A lysine stands among the acidic side chains of one helix in DivIVA, a cell division protein from Bacillales, and our antibody Fv is modelled right against it. Every structure and every change in binding here is computed, not measured.

The target: MENKIFTLSEANELLPQLKADLTRLQNLTKQFEKQYMDYQKEKTDFEQAFVAEQGSMDPFFEQESQLEFMKMEADLLIENFARKGVQLKMINPGLIDFPAVLDGEDILICWKEGEERVSHYHGWNDGFAGRKEFPQ

The starting Fv: VH: EVKLLESGGGLVQPGGSQKLSCAASGFPYQAPWMSWVRQAPGKGLEWIGEISMLIKFENYTPSLKDKFIISRDNAKNTLYLQMSKVRSEDTALYYCARTKRNRLLYWGQGTTLTVSS VL: DIVMTQAAFSNPVTLGTSASISCRSSKSLERSREQIHLYWYLQKPGQSPQLLIYQLSNLASGVPDRFSSSGSGTDFTLRISRVEAEDVGVYYCAQGRLFLYTFGGGTKLEIK

Structure prediction before any mutation:
């Protein structure tokens, strides 16, 4: 499985598309979380109200199908980050790492949602808290 | 390559608590979910639950949800399984697994929890 | 909740012949036009489980094509043509819909 090595310039060139993908993923996961919570409550209420319609059609068929579709779509969106060679570390706030090399050492170029451009990096073991800004 | 290493098993008294860990390395870019699965001696596989590695979401086998808490520490790339009020039926080999589209593709070697003897 | 049922043992087979392992779900695993979320895992003696089949009939990477899986509704079958000694182990079916992953009890493949 091949990992792309980014320069800072390449990371910034990709950032607009990554922001758009991130926004779509954030919206989808928010909708999913709400719909799943509503589904769980409705299912619990239905079971507690004695199922008078036992033997009828599955009353949750459409809700369950929609939730399964949303999970699949979210998984595909997440995989698209990886197909672009980047590491999606967090969705809210967005945190994206780009494999790179600096002075012969493996590093991660790092962008956090809210930053206008990609401008930071850290070592593979340093995480977000240990990140440093590139000169300039 | 993805590697998963479970730890934290061992001997525990009935009624006690235990926290298992799963250290992940070689991050699989296509697998946003992780699961815990257990196997009692001489028995089959039992899925405990899953957690998203990216959003605050976890889900459990309904009969087990009050016994187990799955959590994660993404800074340490580590998954946890907290269990409480353990009983002899909780004696098992505990696996963590990394999932892609409901495929449990990467399994650790497991860590054994033994509840009192 | 969906219960997956398997016999604990297969019919014993001779090396080089075919084996079949049955699995039944308590509810239909079919939903509209989606793939059926049925999975098969093999656990060889002393090893962690490994994925054989995903979404009813797709072979996982590295799995030989002498393994196949079919079924519909609630009844599913794993077939192994030309059984080899390396196929010894316990075979689990599983369903994985809507964040619930349920294993069958496992079927031990026996060779005469």
């Amino acid at each position: 499985m091949e990992n792309k090595i980014f320069t800072l310039s390449e990371a910034n060139e990709l950032l607009p598309q990554l922001k758009a993908d991130l926004t779509r993923l954030q919206n989808l996961t928010k909708q999913f979380e709400k719909q799943y919570m509503d589904y769980q409550k409705e299912k619990t209420d239905f079971e507690q109200a004695f199922v008078a319609e036992q033997g009828s059609m599955d009353p949750f068929f459409e809700q369950e199908s929609q939730l399964e579709f949303m999970k699949m779509e979210a998984d595909l969106l997440i995989e698209n980050f990886a197909r672009k060679g980047v590491q999606l570390k967090m969705i809210n706030p967005g945190l994206i790492d780009f494999p790179a090399v600096l002075d012969g050492e493996d590093i991660l170029i790092c962008w956090k949602e809210g930053e206008e451009r990609v401008s930071h990096y850290h070592g593979w073991n340093d995480g977000f808290a240990g990140r440093k800004e590139f000169p300039q | 390559e993805v590697k998963l290493l479970e730890s934290g098993g061992g001997l525990v008294q009935p009624g006690g608590s235990q926290k298992l860990s799963c250290a992940a390395s070689g991050f699989p870019y296509q697998a946003p979910w992780m699961s815990w699965v257990r196997q009692a001696p001489g028995k089959g596989l039992e899925w405990i639950g899953e957690i998203s590695m990216l959003i605050k979401f976890e889900n459990y086998t309904p009969s087990l949800k009050d016994k187990f808490i799955i959590s994660r520490d993404n800074a340490k790339n580590t998954l946890y399984l907290q269990m409480s009020k353990v009983r002899s039926e909780d004696t098992a080999l505990y696996y963590c697994a990394r999932t892609k589209r409901n495929r449990l593709l990467y399994w650790g070697q497991g860590t054994t929890l033994t509840v009192s003897s | 909740d969906i219960v997956m049922t398997q016999a604990a043992f297969s019919n014993p087979v001779t090396l080089g012949t075919s084996a079949s392992i049955s699995c039944r779900s308590s509810k239909s695993l079919e939903r509209s036009r989606e793939q059926i979320h049925l999975y098969w895992y093999l656990q060889k003696p002393g090893q962690s489980p490994q994925l054989l089949i995903y979404q009813l009939s797709n072979l996982a990477s590295g799995v030989p094509d002498r393994f196949s899986s079919s079924g519909s509704g609630t009844d599913f079958t794993l077939r192994i043509s030309r059984v080899e000694a390396e196929d010894v182990g316990v075979y689990y079916c599983a369903q994985g819909r809507l964040f619930l992953y349920t294993f069958g009890g496992g079927t031990k493949l026996e060779i005469k």

Numbering runs sequentially along each chain. Antibody residues are marked heavy or light; unmarked ones are the target's. That lysine is Lys71, met by heavy Trp33, heavy Asn102 and light Phe99. The starting Fv is our first baseline.

## Light position 97

Does light Arg97 to Leu improve, impair or maintain binding? It likely improves it. The arginine in CDR-L3 forms a salt bridge with Glu68, which leucine only grazes. But light Arg31, already paired with Glu68, now packs against it too, and light Lys27 pairs with Asp58. Perhaps a second arginine there is redundant. This variant becomes the baseline.

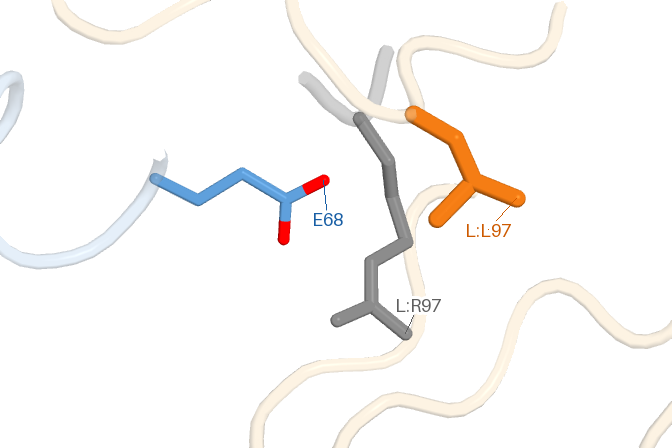
Light Arg97 to Leu beside Glu68, with the old side chain gray, the new one orange and the target's residues blue. Only one of the repeated predictions is pictured each time, with dashes for its possible hydrogen bonds; only those that persist from model to model count as bonds in the text.

## Heavy positions 30 and 55

Do heavy Gln30 to Arg and heavy Ile55 to Gly make a stronger or weaker candidate? Far weaker, the prediction suggests. In the baseline, the glutamine rests on Glu79 and Ala82, and the isoleucine on Thr29 and Ile91. The variant cannot be placed reliably. Glycine may leave a hollow, but we cannot separate the mutations.

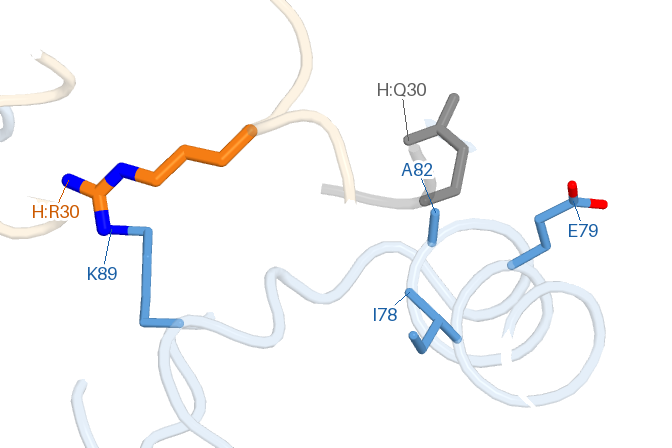
Heavy Gln30 to Arg, laid onto the baseline pose near Ile78, Glu79, Ala82 and Lys89.

## Heavy position 29

Does heavy Tyr29 to His make the antibody stickier? No, it is predicted to be about equally sticky. Either ring lies against Gln87 and Lys89 on a target strand, so the smaller seems an adequate substitute. We keep the baseline.

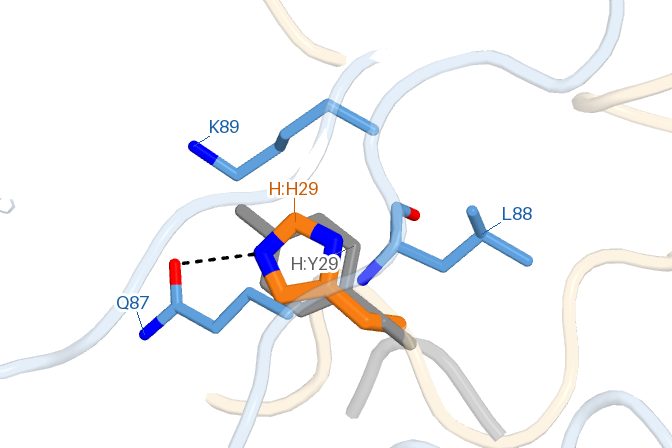
Heavy Tyr29 to His beside Gln87, Leu88 and Lys89.

## Heavy 56, light 31 and light 98

Would you expect heavy Lys56 to Asn, light Arg31 to Asp and light Leu98 to Val to loosen the hold? Yes, the modelled hold loosens. Heavy 56 skims Glu33 either way. Aspartate gives up the arginine's salt bridges to Glu64 and Glu68 and rests on Ser65. Valine still touches Glu64, but loses Tyr39, Leu67 and the backbone hydrogen bond to Glu68. An acid among acids is a plausible culprit, though not an isolated one.

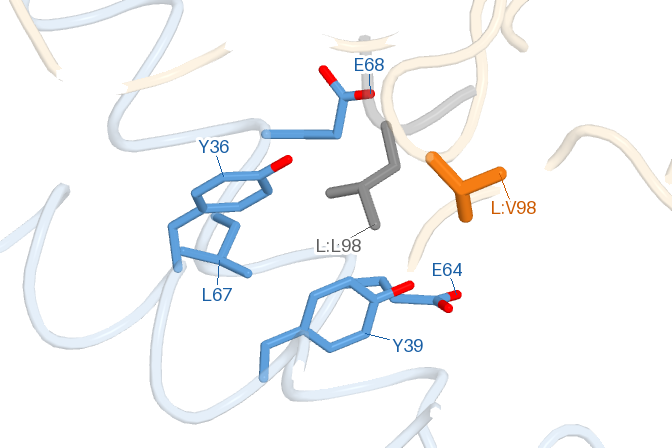
Light Leu98 to Val among Tyr39, Glu64, Leu67 and Glu68.

## Heavy positions 55 and 57

Would heavy Ile55 to Val with heavy Phe57 to Leu leave binding unaffected? No, predicted binding drops. Valine keeps Thr29 and picks up Phe32 and Glu33, but loses Ile91. Leucine keeps Tyr36 but not Phe32, and heavy Trp33 loses its hydrogen bond to Asp75. The smaller CDR-H2 side chains probably fill this surface less well.

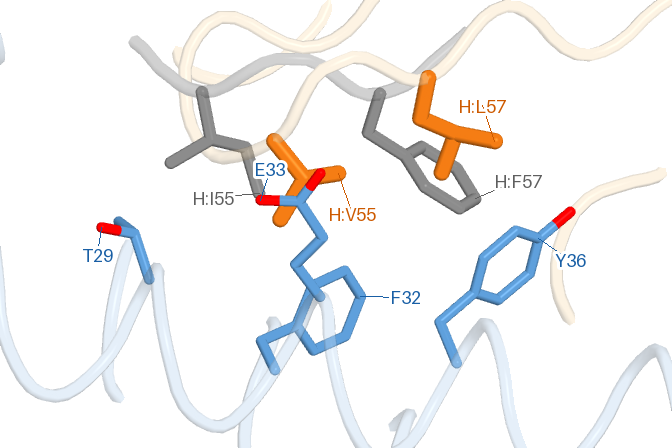
Heavy Ile55 to Val and Phe57 to Leu near Thr29, Phe32, Glu33 and Tyr36, with the baseline laid onto the new pose.

## Light position 97 again

Will the target be bound less tightly after light Leu97 to Tyr? Yes, less tightly, by prediction. Where leucine grazes Glu68, tyrosine leans on Glu64. Light Arg31 stops packing on Glu68 and takes over the Asp58 salt bridge from light Lys27. The ring may disturb its neighbours, so leucine stays.

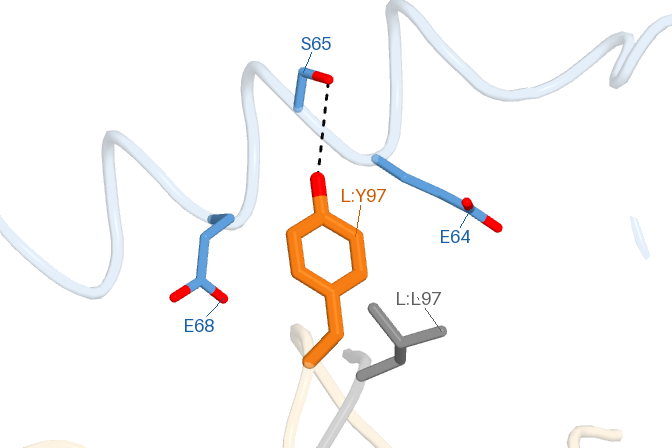
Light Leu97 to Tyr near Glu64, Ser65 and Glu68.

## Heavy 102 and light 98

What do heavy Asn102 to Glu and light Leu98 to Arg do to binding? They likely maintain it. Glutamate loses the asparagine's hydrogen bond to Lys71. Arginine trades packing on Tyr39 and Leu67 for salt bridges to Asp58 and Glu64, keeping the backbone bond to Glu68 but nearing the like-charged Lys43. Gains and losses may cancel, and the baseline stands.

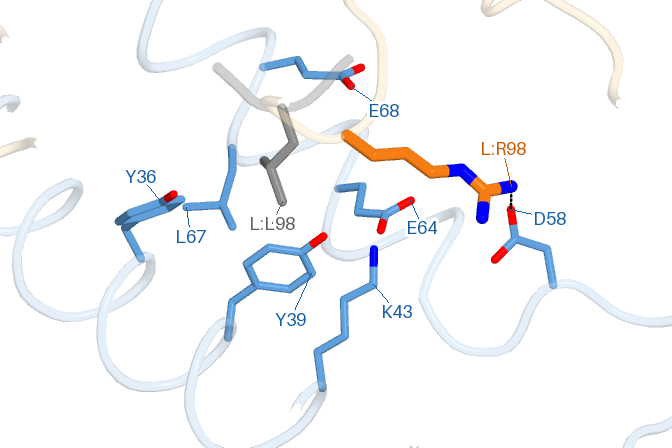
Light Leu98 to Arg among Tyr39, Lys43, Asp58, Glu64 and Glu68.

## Light position 98

Is light Leu98 to Ile a stronger or weaker candidate? Neither; it is computed to be equivalent. Isoleucine preserves the packing on Tyr39, Glu64 and Leu67 and the backbone bond to Glu68. It also reaches Tyr36, without evident benefit, so we leave it behind.

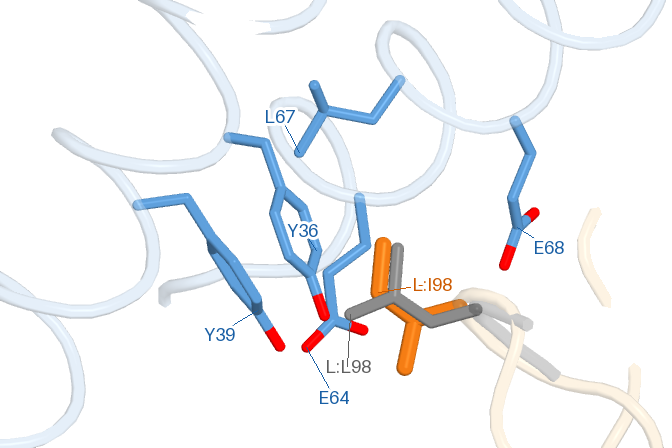
Light Leu98 to Ile among Tyr36, Tyr39, Leu67 and Glu68.

## Heavy position 32

Is the antibody stickier with heavy Pro32 to Arg? No, less sticky in the prediction. Proline sits against Ile78, whereas arginine finds no lasting partner. A compact nonpolar ring presumably suits that spot better, and may also steady CDR-H1.

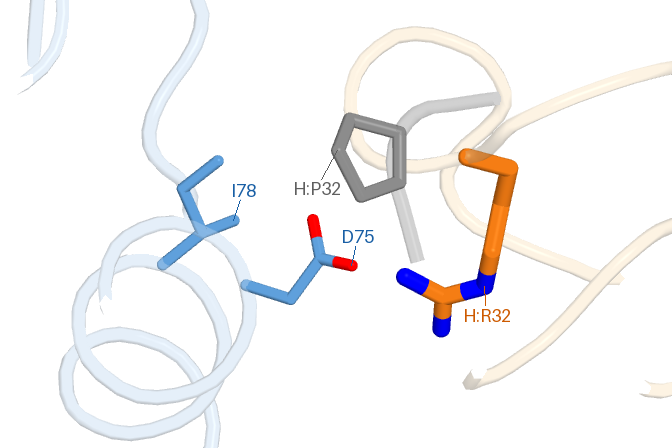
Heavy Pro32 to Arg near Asp75 and Ile78.

## Heavy positions 29 and 30

Should heavy Tyr29 to Glu and heavy Gln30 to Tyr loosen the hold? No, the predicted hold is about the same. Glutamate abandons Gln87 and Lys89, while the new tyrosine keeps Ala82 but not Glu79. These CDR-H1 contacts seem to carry little weight. The baseline remains.

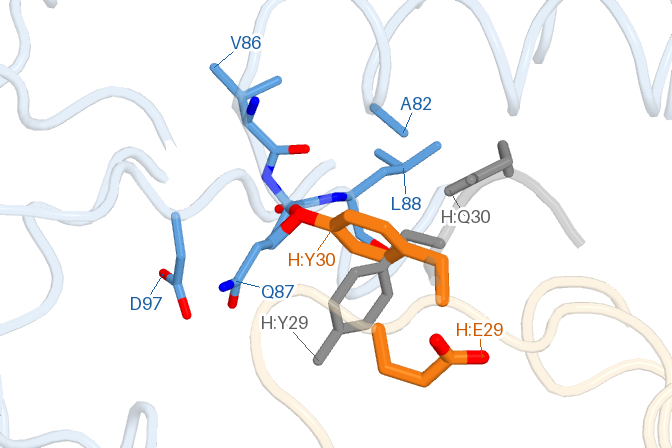
Heavy Tyr29 to Glu and Gln30 to Tyr near Ala82, Val86 and Gln87, with the baseline laid onto the new pose.

## Heavy position 29 again

Is it true that heavy Tyr29 to Arg leaves binding unaffected? Yes, essentially, as modelled. Arginine loses Lys89 and merely brushes Gln87, and heavy Pro32 slips off Ile78. With histidine, glutamate and arginine all tolerated, heavy 29 looks permissive. Tyrosine stays.

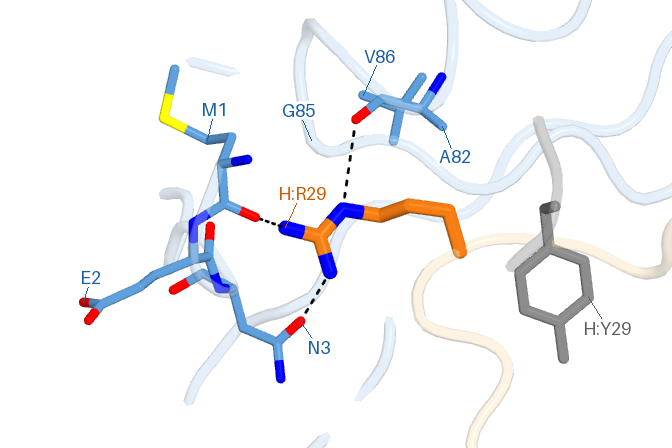
Heavy Tyr29 to Arg near Glu2, Ala82 and Val86, with the baseline laid onto the new pose.

## Heavy 102, light 34 and light 98

Is the target held less tightly after heavy Asn102 to Gly, light Glu34 to Gly and light Leu98 to Gly? No, about equally tightly, we predict. Heavy 102 loses its bond to Lys71, which pairs with heavy Glu50 instead. Light 34 has no stable contact before or after. Light 98 sheds all its packing but retains the backbone bond to Glu68, hinting that its main chain matters more than its side chain. We keep the baseline.

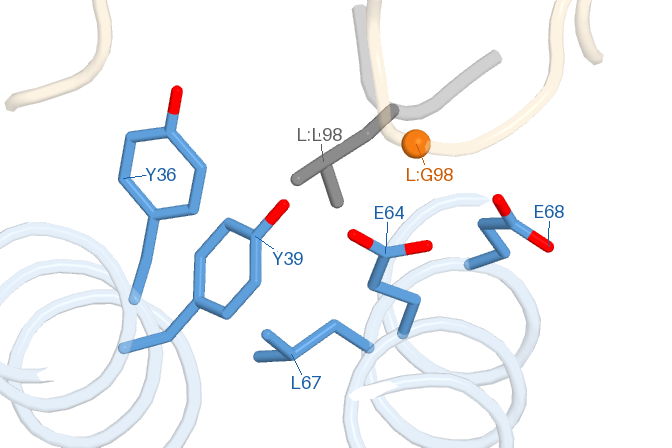
Light Leu98 to Gly near Tyr39, Glu64, Leu67 and Glu68.

## Heavy 102 and light 31

How would you estimate the effect of heavy Asn102 to Thr and light Arg31 to Leu? They likely impair binding severely. Threonine drops the bond to Lys71, but earlier variants lose it without harm. Suspicion therefore falls on the leucine in CDR-L1, which still touches Phe61 but cannot make the arginine's salt bridges to Glu64 and Glu68.

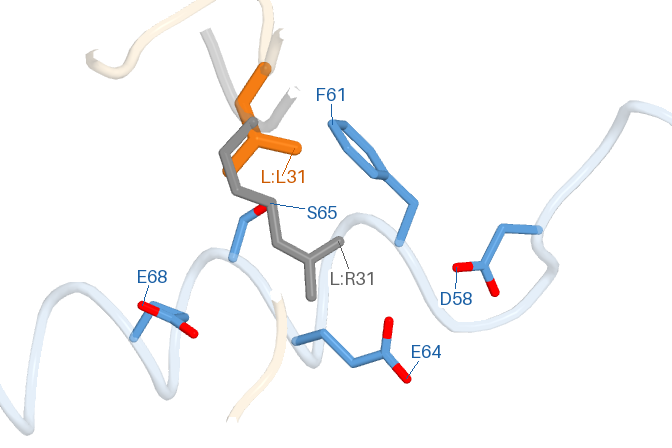
Light Arg31 to Leu near Phe61, Glu64 and Glu68.

## Heavy positions 31 and 55

Stronger or weaker, with heavy Ala31 to Glu and heavy Ile55 to Trp? Stronger, it seems from the prediction. Heavy 31 makes no steady contact as either residue. Tryptophan keeps the isoleucine's partners, Thr29 and Ile91, and extends to Ala74, while heavy Phe27 gains contact with Lys89. Fuller nonpolar packing is the likelier explanation, though neither mutation is tried alone. Both enter the baseline.

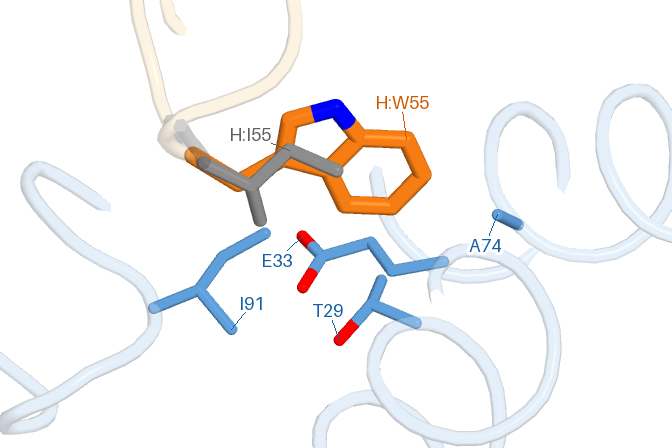
Heavy Ile55 to Trp among Thr29, Glu33, Ala74 and Ile91.

## Heavy 52, heavy 56 and light 98

Do heavy Ser52 to Asn, heavy Lys56 to Met and light Leu98 to Gly make a stickier antibody? Yes, stickier, as computed. Asparagine just reaches Ile78, where serine has no partner. Methionine gives up a faint touch on Glu33, which now hydrogen bonds to heavy Trp55. Glycine again loses leucine's packing and keeps the backbone bond to Glu68. The new tryptophan bond may help, but the contacts do not fully explain the gain. All three join the baseline.

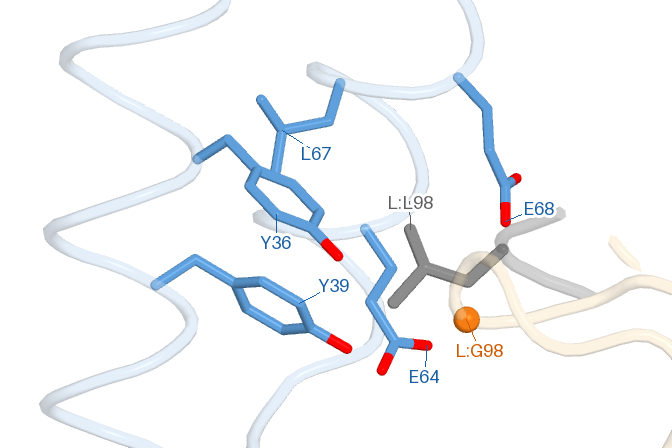
Light Leu98 to Gly beside Tyr36, Tyr39, Leu67 and Glu68.

## Heavy 54 and light 31

Would heavy Leu54 to Asp and light Arg31 to His loosen the hold? Yes, the predicted hold loosens sharply, and no trustworthy pose emerges. In the baseline, the leucine nestles against Leu88, Lys89 and Ile91, with a backbone hydrogen bond to Ile91, and the arginine bridges Glu64 and Glu68. Aspartate brings charge to a largely nonpolar patch, and histidine is shorter and mostly neutral. Either could be responsible.

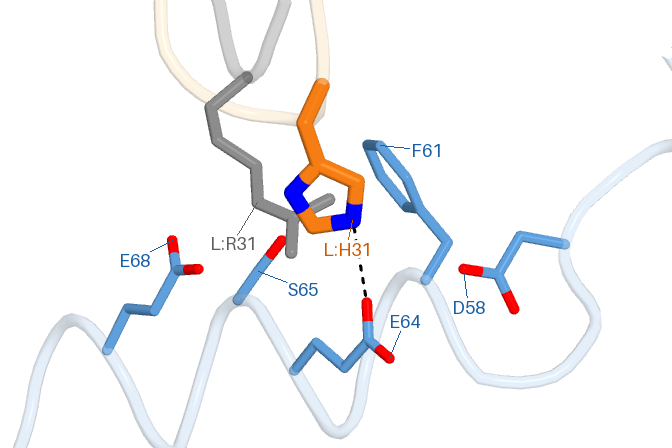
Light Arg31 to His near Phe61, Glu64 and Glu68.

## What the target wants

The best design carries heavy Glu31, Asn52, Trp55 and Met56 with light Leu97 and Gly98. It is predicted to bind far better than the start, through a confidently modelled interface.

Its sequence: VH: EVKLLESGGGLVQPGGSQKLSCAASGFPYQEPWMSWVRQAPGKGLEWIGEINMLWMFENYTPSLKDKFIISRDNAKNTLYLQMSKVRSEDTALYYCARTKRNRLLYWGQGTTLTVSS VL: DIVMTQAAFSNPVTLGTSASISCRSSKSLERSREQIHLYWYLQKPGQSPQLLIYQLSNLASGVPDRFSSSGSGTDFTLRISRVEAEDVGVYYCAQGLGFLYTFGGGTKLEIK

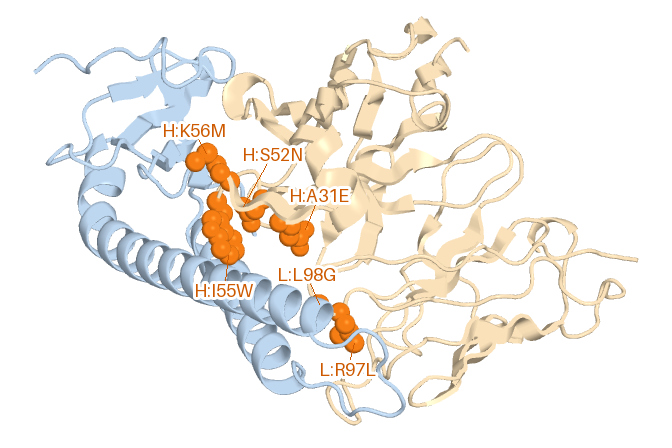
The final complex, with the target pale blue, the antibody pale orange and side chains that differ from the start as orange spheres.

The predictions favor a long, positive side chain at light 31, facing Glu64 and Glu68. Every variant replacing that arginine falls behind, although each carries other mutations. They also favor generous hydrophobic residues in CDR-H2: heavy Leu54 and Trp55 around Ile91, and heavy Phe57 on Phe32 and Tyr36. Heavy Pro32 suits Ile78, and leucine does better than arginine or tyrosine at light 97.

Heavy Trp33 and light Phe99 flank Lys71, and heavy Arg101 pairs with Glu79, but none is tested by mutation. Heavy 29 is permissive, the bond from heavy 102 appears dispensable, and light 98 tolerates very different side chains when its backbone still reaches Glu68. The predictions argue against shrinking the CDR-H2 hydrophobics, putting charge at heavy 32 or 54, and removing it from light 31.